# Side-chain choices in a minibinder against a response regulator receiver protein

The target is a response regulator receiver protein from Enterococcaceae.

Target sequence: MMKVLFDLIPKKQEEMVLFQVHEKVPFLTSIADILEKYKVETILVRDYKKERDVYLDLFSIFYIEYLDRKCFFYTENEVYERRLTLAQLMKELPEPFIQISKTTILNIYMVKEINSSLLNGNLYVTLQNTEELLVSRYFSKALKEKIDQTFRNK

Starting minibinder sequence: MKTLEEIYEEYLEKLEKDPKGDFDKLIDELVEELAKLVINSPPFEINQAAIYILAILMNKYEKGGSDEELKKKLKQALDKLLKRVYKNRR

All structures and binding effects here are computed rather than measured, so experiments could disagree.

## Helix 4 and the binder's tail

The first mutant changes Asp79 to Trp in the binder's helix 4. The aspartate lies against target Tyr38, Tyr109 and Thr150 and hydrogen bonds to Tyr109. If you make this substitution, predicted binding drops sharply. The tryptophan touches target Ile108, Tyr109 and Thr150 but gives up Tyr38 and the hydrogen bond, suggesting that bulk cannot replace a well-placed polar group here. The starting design remains the incumbent, the best design so far.

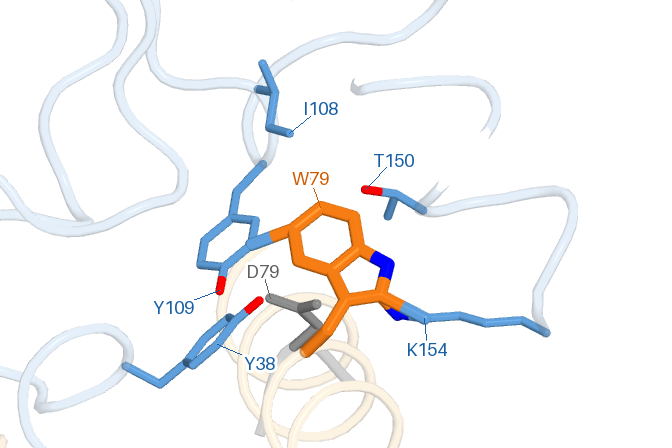
Binder Asp79 to Trp near target Tyr38, Ile108, Tyr109 and Thr150, with the old side chain gray, the new one orange and target residues blue. These views use one predicted model apiece and draw its polar contacts as dashes; the text goes by what most predictions agree on, which may be fewer bonds.

Further along helix 4, the next mutant changes Lys87 to Arg. The lysine only grazes target Gln128. This substitution, when placed in the incumbent, gives a large favorable shift in predicted binding and is carried forward. The arginine rests on Gln128 and hydrogen bonds to the target backbone at Tyr109 and Val111. Its broad guanidinium group can probably bridge carbonyls that lysine's single amine cannot.

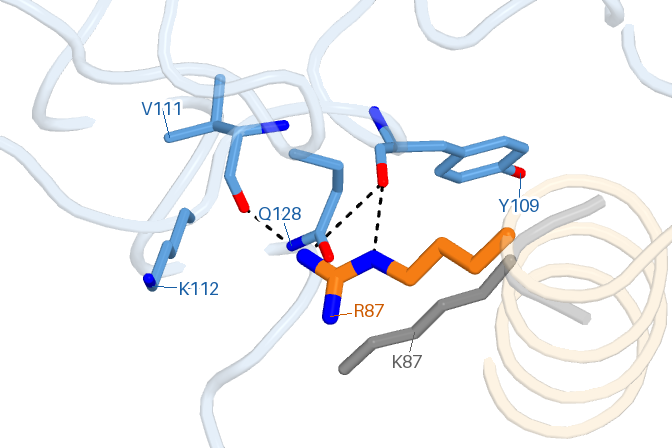
Binder Lys87 to Arg, with target Tyr109, Val111 and Gln128.

Arg90 to Asp reverses the charge of the binder's terminal residue, which has no lasting contact with the target. With this substitution, computed affinity falls steeply, so Arg90 stays. The aspartate also finds no partner, and binder Gln48, Lys71 and Tyr86 lose their packing against target Glu15, Ile34 and Val40, respectively. Longer-range electrostatics may contribute, but local contacts do not explain the result.

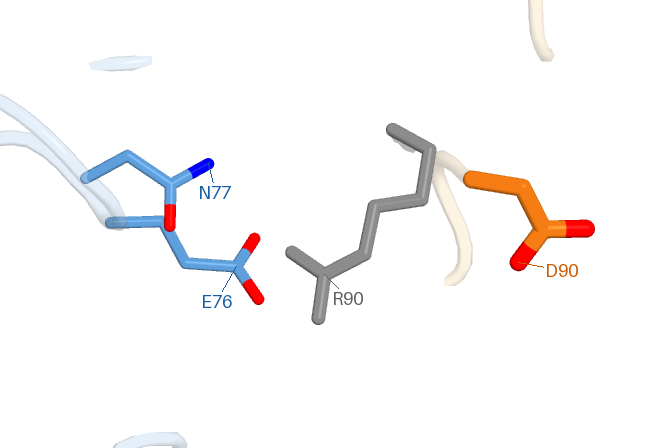
Binder Arg90 to Asp, with target Glu76 and Asn77.

Lys80 to Ala shortens a helix 4 side chain that does not consistently touch the target. Were the binder to take it on, the expected result would be a loss of binding, so the lysine is retained. Alanine makes no steady contact either, leaving the loss without a clear structural cause.

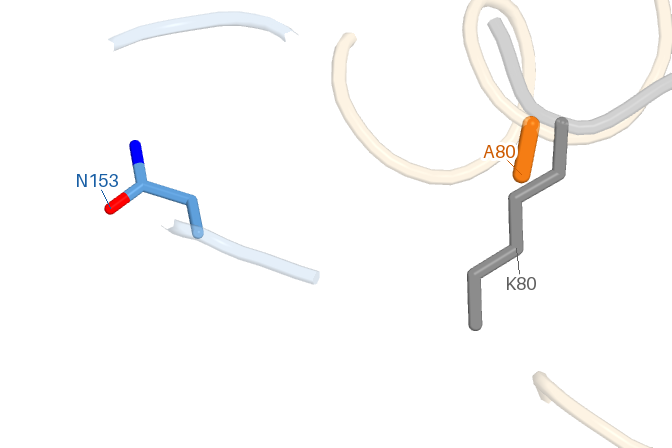
Binder Lys80 to Ala, with target Asn153.

## The binding face of helices 3 and 4

The next mutant pairs Ala55 to Met in binder helix 3 with Tyr86 to Ile in helix 4. The alanine touches target Phe6, while the tyrosine covers target Val40, Asp57, Phe59 and Ser60 and hydrogen bonds to Asp57. Once both substitutions are in place, binding is expected to decrease greatly relative to the incumbent, and neither is kept. Met55 still meets Phe6, whereas Ile86 contacts target Phe59, Tyr109 and Met110. Losing the tyrosine's ring and hydroxyl is a plausible cause, but crowding by methionine cannot be excluded.

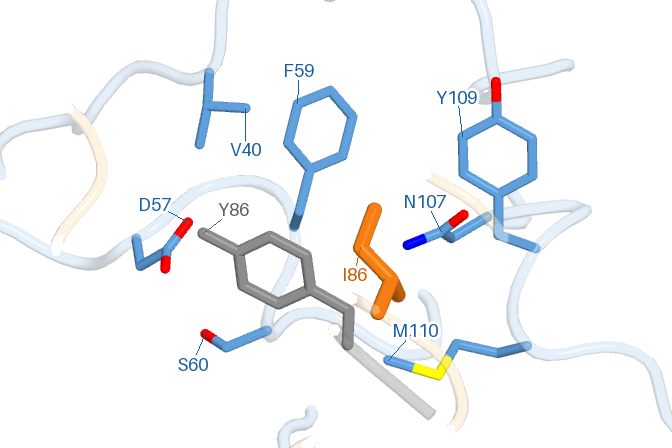
Binder Tyr86 to Ile, with target Val40, Asp57, Phe59, Ser60, Tyr109 and Met110.

Another pair is Ala50 to Ile in helix 3 and Lys83 to Ile in helix 4. The alanine has no regular target partner, and the lysine lies against target Tyr109 and Phe151. If you make both substitutions, modelled binding goes up, and this mutant becomes the incumbent. Ile50 brushes target Leu35, Tyr38 and Val40, and Ile83 keeps the lysine's aromatic neighbors. Nonpolar side chains probably suit these surroundings, though neither substitution can be credited alone. The gain comes even though binder Tyr86 leaves target Val40 and binder Arg89 loses its salt bridge to target Asp57.

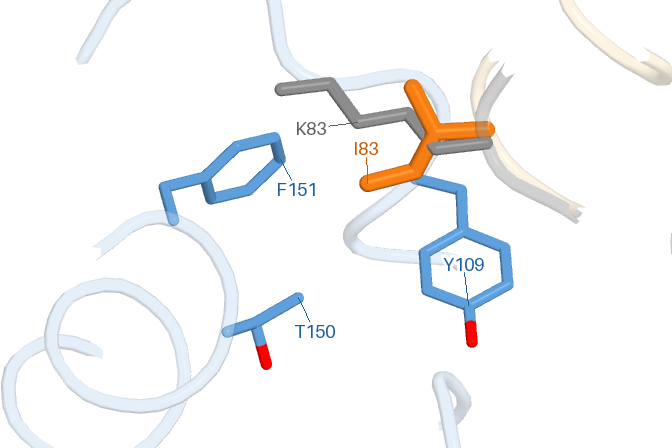
Binder Lys83 to Ile, with target Tyr109, Thr150 and Phe151.

In helix 3, Asn47 to Phe replaces a residue that sits against target Val40 and hydrogen bonds to its backbone. With this substitution, predicted affinity stays about where it was, and the incumbent keeps Asn47. The ring contacts target Lys39 and Val40, while binder Tyr8 and Gln48 lose packing with target Phe6 and Glu15, respectively. Added nonpolar contact may offset these losses and the missing hydrogen bond.

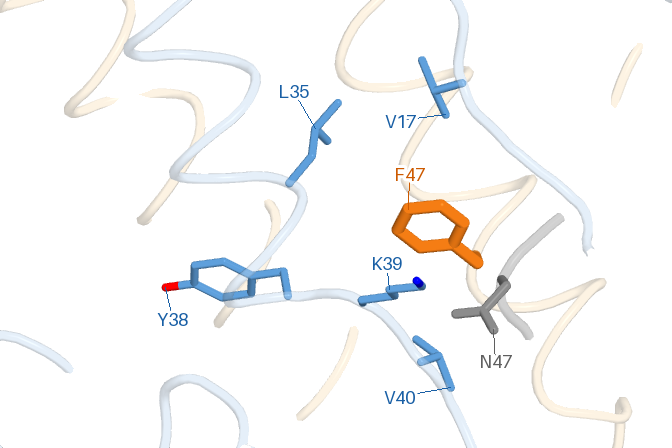
Binder Asn47 to Phe, with target Tyr38, Lys39 and Val40.

Leu82 to Met alters a helix 4 residue nestled against target Phe59 and Tyr109. Were the binder to adopt it, the computed result would be essentially no change in binding, so Leu82 stays. Methionine reaches the same rings, which suggests that either medium-sized hydrophobic side chain can fill the space.

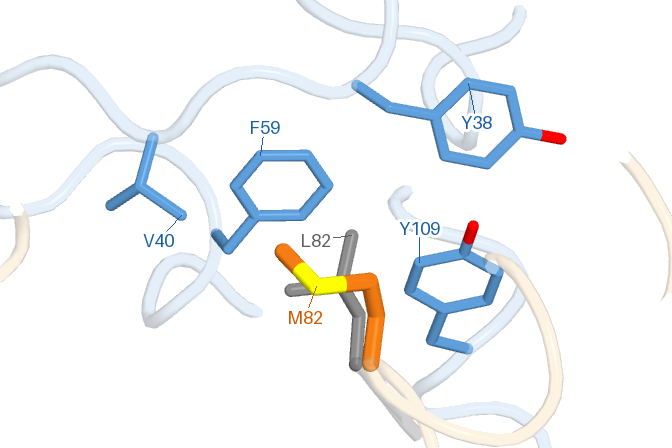
Binder Leu82 to Met, with target Phe59 and Tyr109.

Leu78 to Val and Asp79 to Glu come together in helix 4. Both original residues touch target Tyr38; the aspartate also contacts target Tyr109 and Thr150 and now hydrogen bonds to both tyrosines. Once this pair is introduced, binding is expected to fall far below that of the incumbent, which stands. Val78 still touches Tyr38, and Glu79 bonds to it but loses Tyr109 and Thr150. Glutamate may be too long to engage both hydroxyls, although the smaller valine could share responsibility.

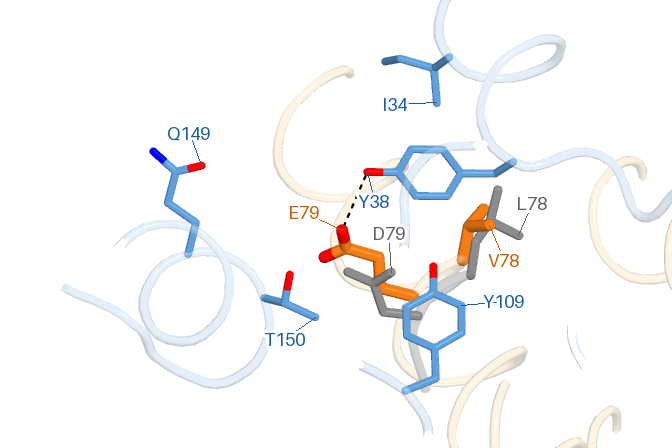
Binder Leu78 to Val and Asp79 to Glu, with target Ile34, Tyr38, Tyr109 and Thr150.

## Toward the target's N-terminal region

Leu57 to Gly removes a side chain from binder helix 3 that has no persistent target contact. This substitution, when placed in the incumbent, shifts predicted binding favorably and is carried forward. Glycine only skims target Phe27, but contacts change elsewhere. Binder Tyr8 leaves target Phe6 for Val4 and a hydrogen bond to the Met2 backbone, binder Leu12 meets target Met1, and binder Gln48 releases target Glu15. Since glycine usually destabilizes helices, the benefit may be indirect, arising from how the binder settles on the target.

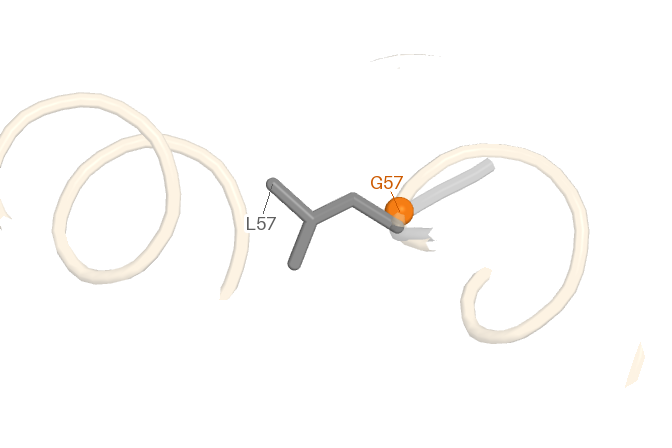
Binder Leu57 to Gly, with the old binder laid onto the new pose and no target residue near enough to draw.

In binder helix 1, Tyr8 to Val replaces the residue that now engages target Met2 and Val4. With this substitution, modelled affinity holds roughly steady, and the incumbent is unchanged. Valine makes no lasting target contact, so the tyrosine's interactions appear dispensable and are unlikely to explain the preceding gain by themselves.

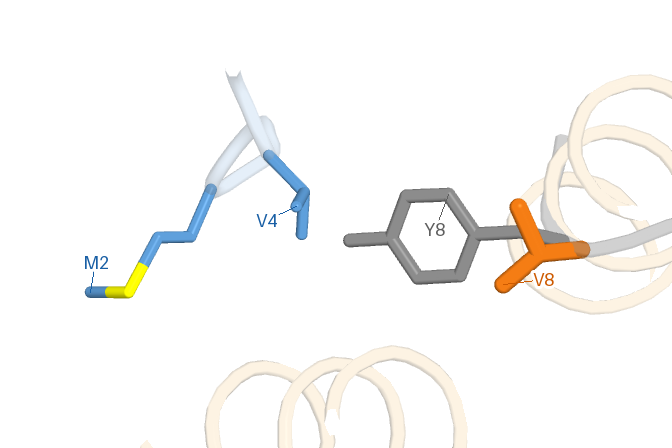
Binder Tyr8 to Val, with target Met2 and Val4.

## Along helix 3 and across to helix 4

The next mutant combines Ile50 to Pro in helix 3 with Asp79 to Glu in helix 4. The isoleucine lightly touches target Leu35, Tyr38, Lys39 and Val40, and the aspartate bridges target Tyr38 and Tyr109. If you make these substitutions, predicted binding goes down markedly, and both are set aside. Pro50 grazes only Leu35, Glu79 again loses Tyr109, and binder Tyr86 no longer hydrogen bonds to target Asp57. Proline may distort the helix and glutamate may fit poorly, but their effects cannot be separated.

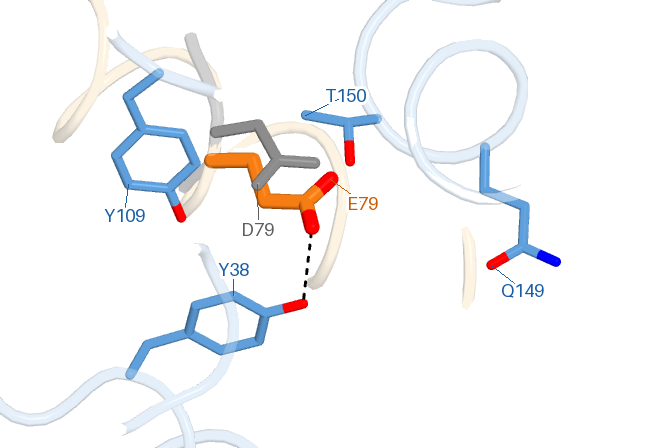
Binder Asp79 to Glu, with target Tyr38, Tyr109 and Thr150.

Ile51 to Phe enlarges a helix 3 residue that rests on target Phe6 and Leu35. Were the binder to take on this ring, the predicted result would be weaker binding, so Ile51 stays. Phenylalanine keeps both partners and adds target Val17. The contacts alone do not explain the loss, though the rigid ring may fit less comfortably.

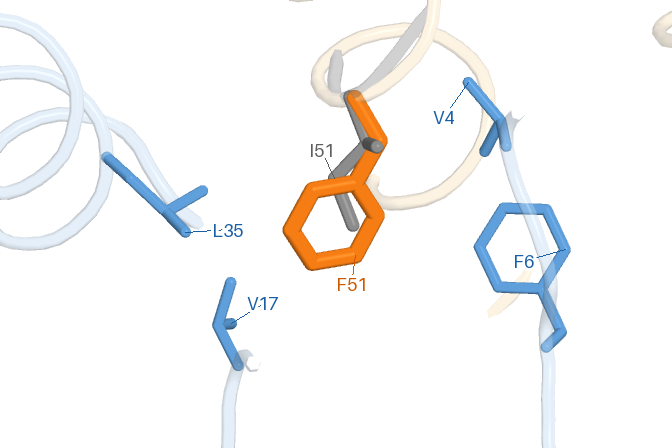
Binder Ile51 to Phe, with target Phe6, Val17 and Leu35.

Glu62 to Asp shortens a helix 3 residue in glancing contact with target Met2. Once this substitution is made, binding is expected to stay about level with the incumbent, which keeps Glu62. Aspartate touches Met2 just as lightly, so the length of the acid probably matters little here.

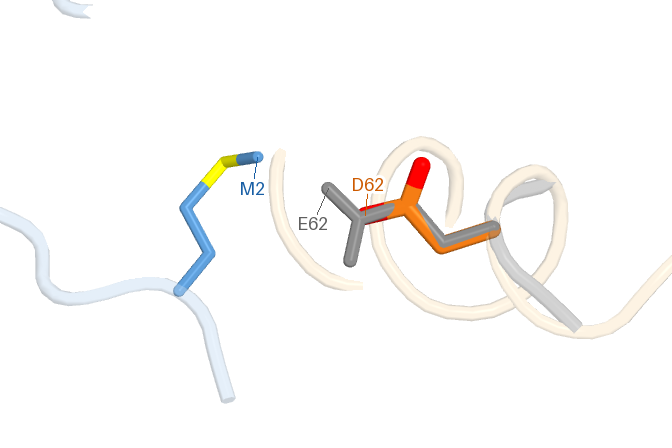
Binder Glu62 to Asp, with target Met2.

Ile50 to Val trims the helix 3 side chain that brushes target Leu35, Tyr38, Lys39 and Val40. If you make this substitution, computed binding more or less stays put, and Ile50 is retained. Valine still grazes Leu35 and Tyr38, suggesting that isoleucine's extra reach adds little.

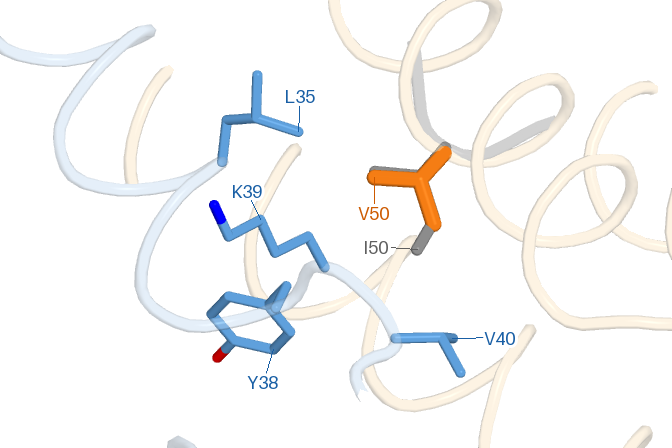
Binder Ile50 to Val, with target Leu35, Tyr38, Lys39 and Val40.

## The whole interface

The best design of the series carries Ala50 to Ile, Leu57 to Gly, Lys83 to Ile and Lys87 to Arg. It is predicted to bind far better than the start, and its interface is modelled with confidence.

Final sequence: MKTLEEIYEEYLEKLEKDPKGDFDKLIDELVEELAKLVINSPPFEINQAIIYILAIGMNKYEKGGSDEELKKKLKQALDKLLIRVYRNRR

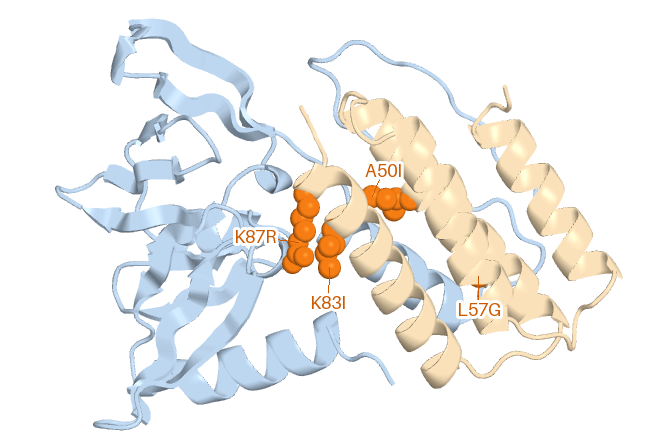
The final complex, with the target pale blue, the binder pale orange and side chains that differ from the start as orange spheres.

The predictions favor a binder whose helix 4 places polar groups precisely. The clearest cases are arginine at 87, reaching the target backbone at Tyr109 and Val111, and aspartate at 79, bridging target Tyr38 and Tyr109. Tyrosine at 86, bonded to target Asp57, also appears valuable, though that evidence comes from a paired substitution.

Around these anchors, the predictions favor moderately sized hydrophobic side chains: isoleucine at binder position 51 against target Phe6 and Leu35, and leucine or methionine at 82 against target Phe59 and Tyr109. Isoleucines at 50 and 83 help as a pair, with valine serving about equally at 50. Glycine is preferred to leucine at 57, while binder positions 8, 47 and 62 tolerate the alternatives tried.

The predictions argue against tryptophan at 79 and phenylalanine at 51 and, less certainly, against glutamate at 79 and proline at 50. They also favor keeping binder Lys80 and Arg90, a reminder that a residue without steady target contact is not necessarily free to change.